# Refining an antibody against a bacterial GxxExxY protein

The surface this antibody covers on its target, a bacterial GxxExxY protein, is a patchwork of strands, loops and the end of a helix. It mixes greasy side chains with charged ones and stretches of exposed backbone.

Target sequence: MSDLNVISGDIIKAAIEVHKELGPGLLESVYRKCLAKVLRDMGYEVDEEIYLPLTFRGSVVEENAYRIDLLVNKSVIVEVKSVGELKPLFSKQTGTYLKLMDLQLGLLINFNVSLLKDGIKRIVNNFEQ

The binder is an Fv, a pair of heavy and light variable domains.

Starting design: VH: QVQLQESGPGLVKPSQTLSLTCSFSGFSLSTEDMAVGWIRQPSGKGLEWLAHIYWDDDKLYNPSLKSRLTISKDTSKNQVSLKITSVTAADTAVYFCAHSRVGLPFYKYWGQGTLVTVSS VL: DIQMTQSTSSLSASVGDRVTITCRASQSVLILLNWYQQKPGKAVKLLIYYSLLRRSGVPSRFSGSGSGTDYTLTISSLQQEDFATYFCQQGAGQSLTFGQGTKLEIK

Residues are numbered sequentially along each chain, without an antibody numbering scheme. Every structure and binding outcome here is a computational prediction, and none has been measured. Each trial makes one replacement in the running best, which at first is the starting design.

Trial 1. Light L30->K puts a positive charge in CDR-L1, where the leucine rests against target P53, V60 and E63. What the replacement produces is weaker predicted binding, so the leucine stays. The variant cannot be placed reliably on the target, which leaves its contacts unknown. Lysine might seem a natural partner for E63, but the proline and valine probably prefer a compact hydrophobic neighbor.

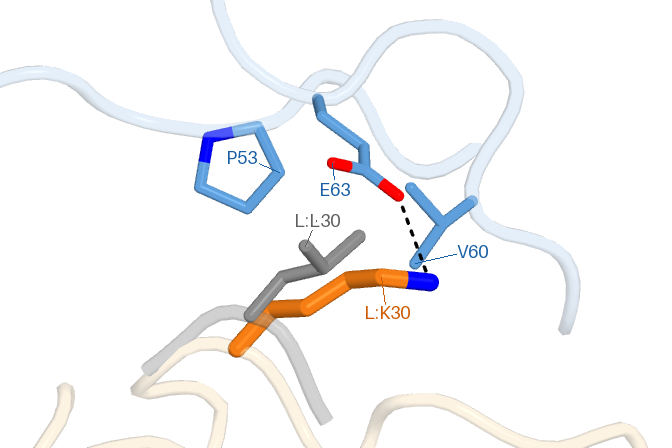
Light L30->K beside target P53, V60 and E63, with the old side chain in gray, the new one in orange and target residues in blue. In every panel, a dashed line is a polar contact in that particular model; only those that persist from model to model count as bonds in the text.

Trial 2. Light Y49->F removes the hydroxyl from a framework tyrosine that lies against target M101 and D102 and hydrogen bonds to their backbone. The predicted outcome is a less stable complex, and the replacement is dropped. No dependable binding arrangement emerges. A likely reason is that phenylalanine keeps the bulk of the ring while offering the target backbone no polar partner.

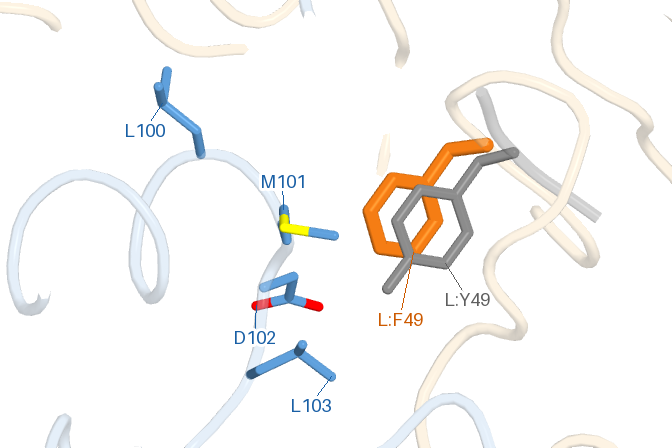
Light Y49->F with target L100, M101, D102 and L103.

Trial 3. Light G93->I adds a branched hydrophobic side chain in CDR-L3, where the glycine only grazes target G58. The replacement is neutral with respect to predicted affinity, so the running best stands. Isoleucine makes the same glancing contact, suggesting that there is room here but little for a greasy group to grip.

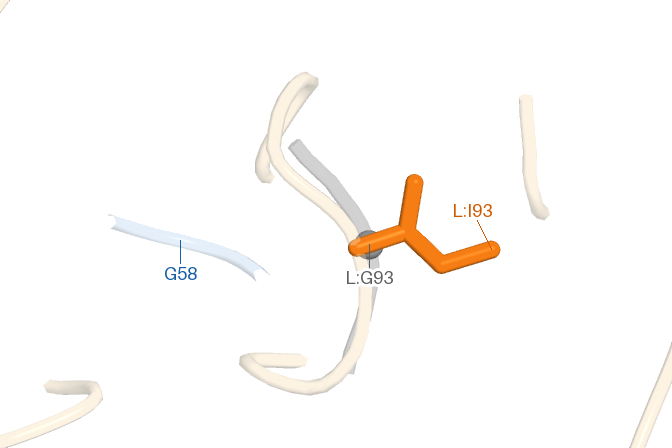
Light G93->I with target G58.

Trial 4. Heavy R101->F exchanges a CDR-H3 arginine, which has no consistent contact with the target, for an aromatic ring. With phenylalanine installed, the antibody is expected to be an inferior binder, and arginine is retained. The variant's position on the target is uncertain, and the contacts do not explain the loss. An effect on the shape of the loop is one possibility.

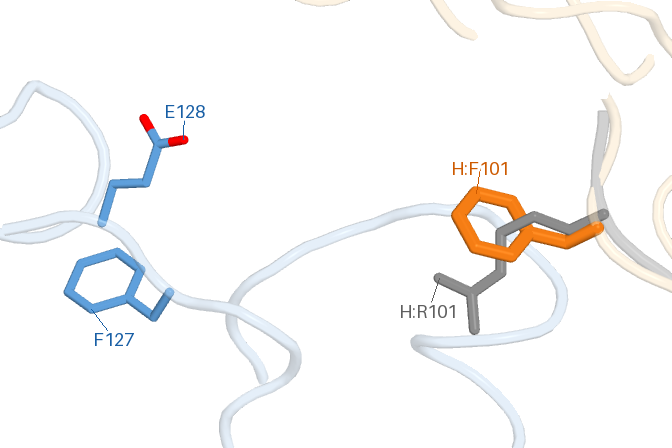
Heavy R101->F with target F127 and E128.

Trial 5. Heavy L104->F enlarges a CDR-H3 residue that leans on target L100 and D102. What this produces in the prediction is essentially unaltered binding, and it is not carried forward. The ring lies against target K99 and L100. Elsewhere, heavy V102 meets target F56, while heavy K108 loses its packing against target D102. These gains and losses may roughly cancel.

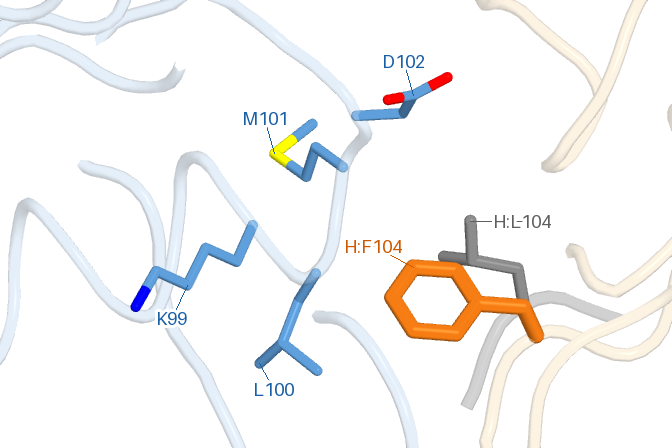
Heavy L104->F with target K99, L100, M101 and D102.

Trial 6. Light Y50->S shrinks a CDR-L2 tyrosine that touches target L52 and hydrogen bonds to the backbone of target L100. The computed outcome is a destabilized complex, so tyrosine stays. There is no trustworthy structure from which to read new contacts. Serine also has a hydroxyl, but it is probably too short to reach the same backbone or fill the space left by the ring.

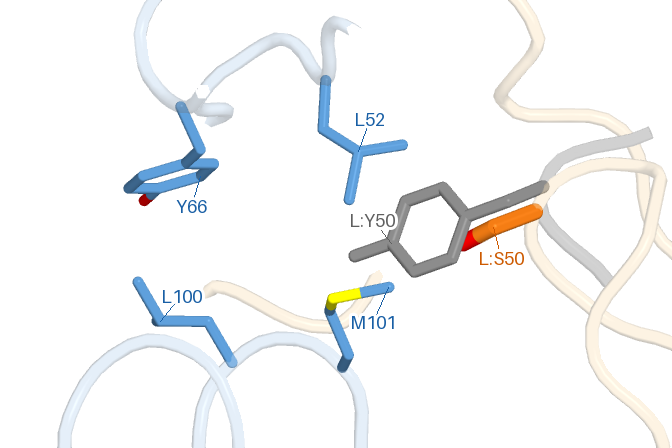
Light Y50->S with target L52, Y66, L100 and M101.

Trial 7. Light Y49->R puts a long, charged side chain in place of the tyrosine bonded to the backbone of target M101 and D102. The replacement leaves predicted affinity about where it was and is not adopted. Arginine preserves those hydrogen bonds and adds a salt bridge to D102, though it no longer nestles against M101. Heavy V102 also picks up target F56. Quite different side chains can apparently serve here when the target backbone keeps a partner.

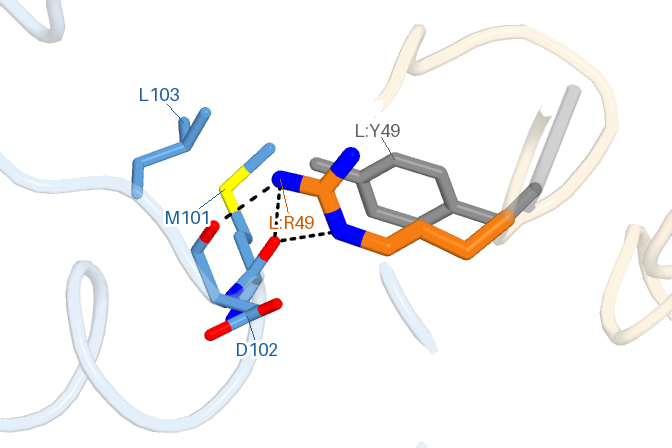
Light Y49->R with target M101, D102 and L103.

Trial 8. Light Q94->E introduces a negative charge at a CDR-L3 position whose backbone hydrogen bonds to the backbone of target G58. With glutamate installed, the antibody is predicted to be an equivalent binder, and glutamine remains. The same bond persists, probably because a link between main chains depends little on the side chain.

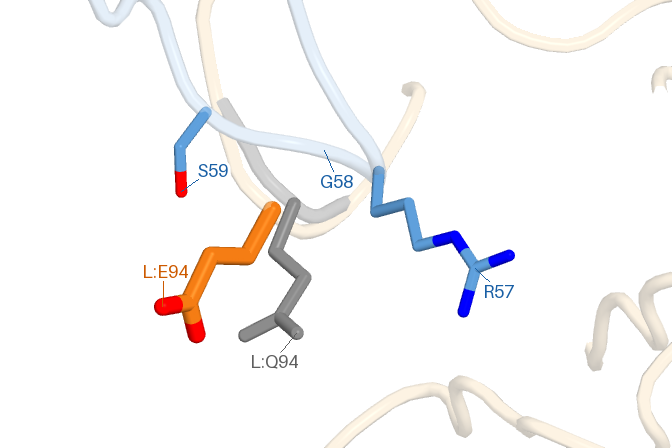
Light Q94->E with target R57, G58 and S59.

Trial 9. Light L52->F places an aromatic ring in CDR-L2, where the leucine just brushes target L71 and K74. What the replacement produces is tighter predicted binding, and this design becomes the running best. Phenylalanine settles against target I50, L71 and K74. The larger ring seems to close a gap, reaching a hydrophobic patch to which the hydrocarbon stem of the lysine can contribute.

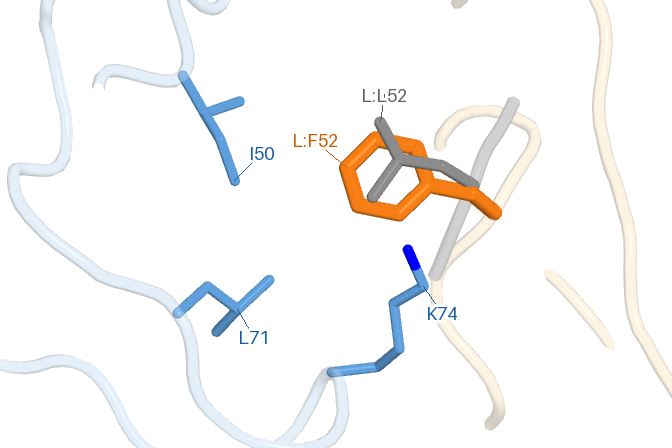
Light L52->F with target I50, L71 and K74.

Trial 10. Light Y49->I makes this framework side chain purely hydrophobic. In the running best, the tyrosine touches target D102 and bonds to the backbone of M101 and D102. The modelled outcome is a complex of much the same stability, so tyrosine is kept. Isoleucine contacts M101 and gives up the hydrogen bonds, and light F52 slips off target K74. However, light R55 now lies against target D102, forming a salt bridge and a bond to its backbone. This plausibly compensates for the missing hydroxyl.

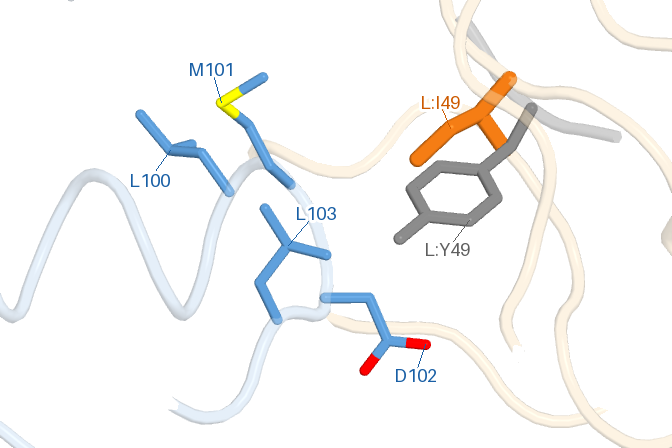
Light Y49->I with target L100, M101, D102 and L103.

Trial 11. Heavy W55->Y trades one aromatic residue for another in CDR-H2, where the tryptophan has marginal contact with target R57. The replacement is neutral for computed affinity, and the running best is unchanged. Tyrosine makes no lasting contact with the target, which suggests that the original touch contributes little.

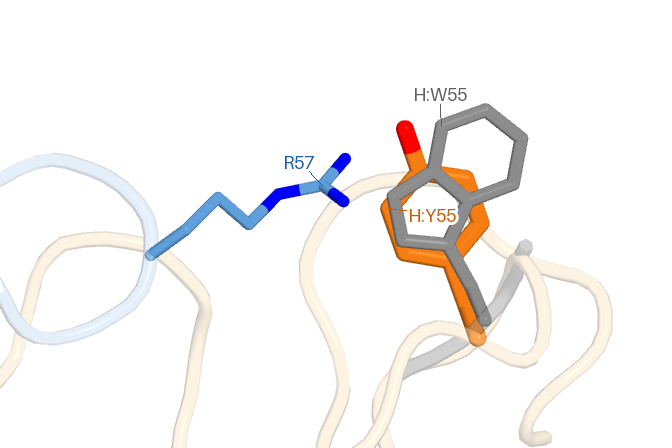
Heavy W55->Y with target R57.

Trial 12. Light L53->S puts a small polar residue in CDR-L2, where the leucine sits against target K74 and M101. With serine installed, the antibody is predicted to be a far inferior binder, and the replacement is discarded. The variant finds no convincing fit on the target. The leucine probably acts as a hydrophobic anchor, covering the methionine and the lysine stem as serine cannot.

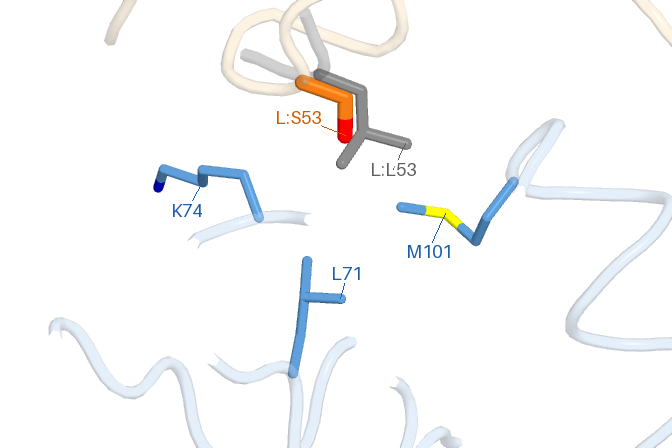
Light L53->S with target L71, K74 and M101.

Trial 13. Heavy Y54->D swaps in an acid for the CDR-H2 ring that lies against target R57. The predicted outcome is a less stable complex, so tyrosine stays. The aspartate makes no sustained target contact. Heavy D56 and D58 both lose their salt bridges to R57, and D58 its packing there too, although light Y50 gains contact with target L100. The ring may hold the arginine in place for those acids, and another negative charge could also disturb an already acidic loop.

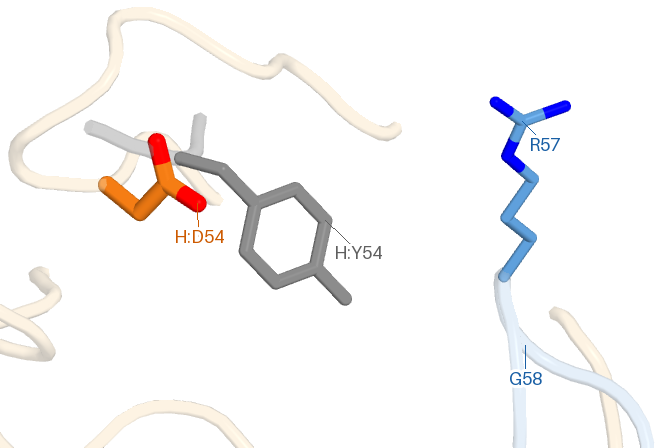
Heavy Y54->D with target R57 and G58.

Trial 14. Heavy L104->N brings a polar amide to CDR-H3, where the leucine now rests on target L100. The replacement enhances predicted affinity and joins light F52 in the running best. Asparagine hydrogen bonds to the backbone of target K99 and L100. These residues sit near the end of a helix, where carbonyl groups often lack partners. That may explain why an amide helps where the larger, nonpolar phenylalanine makes little difference.

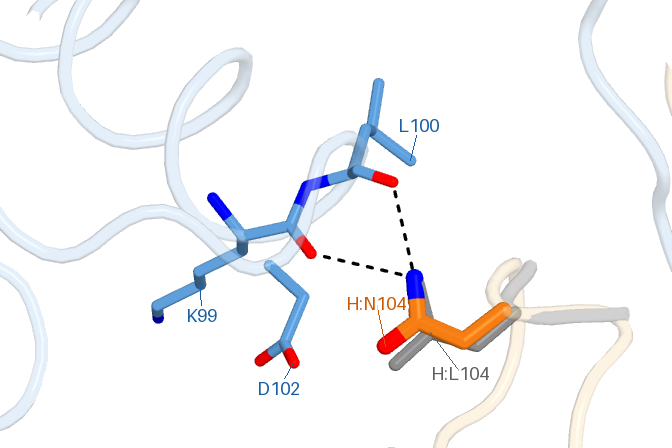
Heavy L104->N with target K99, L100 and D102.

Trial 15. Light Y49->F returns, now alongside light F52 and heavy N104. The tyrosine again touches target M101 and D102 and bonds to their backbone. What the replacement produces here is far weaker predicted binding, and it is dropped. The ring still lies against both residues, but its hydrogen bonds vanish. Heavy N104 also loses its bond to target L100, while light Y50 gains contact with target L52. The likely problem is unpartnered backbone: arginine supplies the bonds itself and isoleucine gets help from light R55, but no such help appears here.

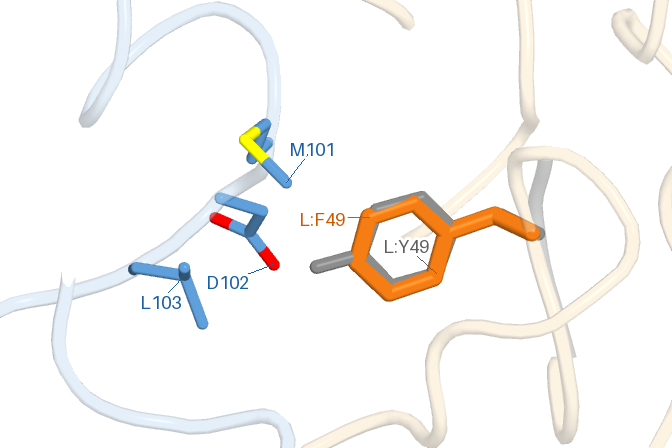
Light Y49->F with target M101, D102 and L103.

Trial 16. Light G93->S adds a small polar side chain where the glycine skims target G58. With serine installed, the antibody is expected to be a superior binder, and this design becomes the running best. Serine itself still hardly meets G58, but neighboring light Q94 now presses against that residue and hydrogen bonds to the backbone of target R57. The benefit looks indirect, perhaps through a loop shape that serine favors and bulky isoleucine does not.

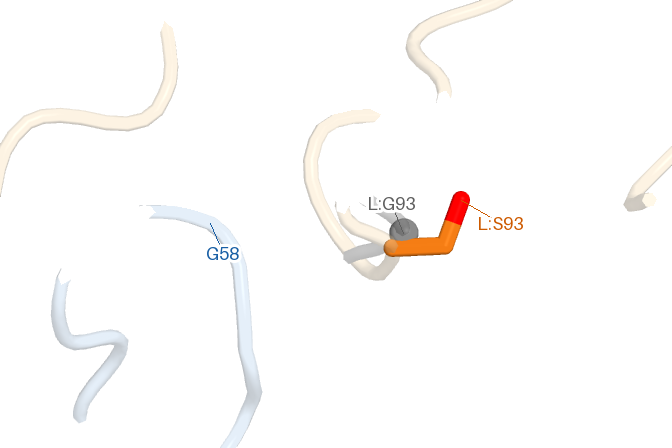
Light G93->S with target G58.

Trial 17. Light Y50->I puts a branched hydrocarbon in place of the tyrosine that hydrogen bonds to the backbone of target L100. The computed outcome is a destabilized complex, so tyrosine is retained. Isoleucine loses the bond and only faintly touches target L52, L100 and M101. Light F52 regains target I50, but light I31 loses target P53 and light L32 loses target T55. Together with the serine result at this position, this suggests a need for both reach and a polar tip.

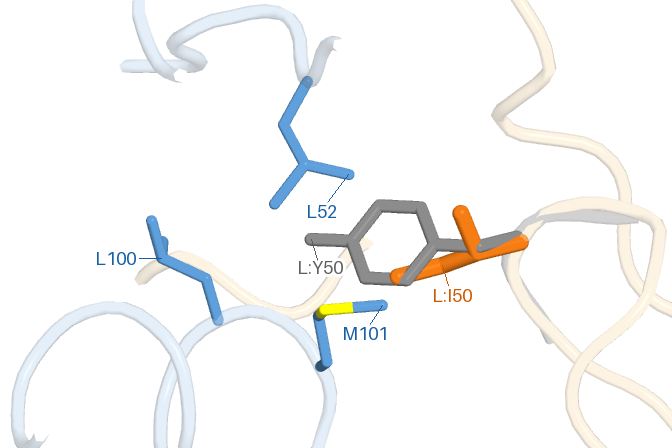
Light Y50->I with target L52, L100 and M101.

The best design overall comes from trial 16 and carries light L52->F, heavy L104->N and light G93->S. Its predicted binding is far better than that of the starting design, though confidence in the modelled interface is only moderate.

Final design: VH: QVQLQESGPGLVKPSQTLSLTCSFSGFSLSTEDMAVGWIRQPSGKGLEWLAHIYWDDDKLYNPSLKSRLTISKDTSKNQVSLKITSVTAADTAVYFCAHSRVGNPFYKYWGQGTLVTVSS VL: DIQMTQSTSSLSASVGDRVTITCRASQSVLILLNWYQQKPGKAVKLLIYYSFLRRSGVPSRFSGSGSGTDYTLTISSLQQEDFATYFCQQGASQSLTFGQGTKLEIK

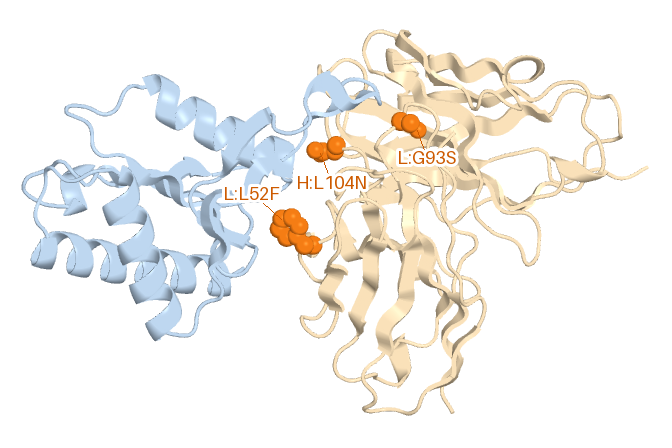
The whole final complex, with the target in pale blue, the binder in pale orange and the side chains that differ from the start as orange spheres.

What does this target want from a binder? The predictions favor hydrogen bond donors facing its backbone from K99 to D102. In the final design, heavy N104 and light Y50 bond to target L100, while light Y49 bonds to target M101 and D102. Heavy K108 adds a salt bridge to D102. Beside this polar stretch, substantial hydrophobic side chains are favored: phenylalanine at light 52 and leucine at light 53 cover the region around target K74 and M101, and light L30, I31 and L32 cover target P53, T55 and V60.

At target R57, the favored arrangement is an aromatic ring, heavy Y54, working with the acids heavy D56 and D58. A small serine at light 93 appears to help light Q94 engage the same target loop.

The predictions argue against small polar residues at light 50 or 53, isoleucine at light 50, and removing the hydroxyl of light Y49 when nothing takes over its bonding. They also disfavor trading a well-seated side chain for a seemingly complementary charge, as at light 30 and heavy 54. Even heavy R101, which lies near the like charge of target K99 in the final model, fares better as arginine than as phenylalanine in the starting design, so a residue without steady contacts is not necessarily free to change.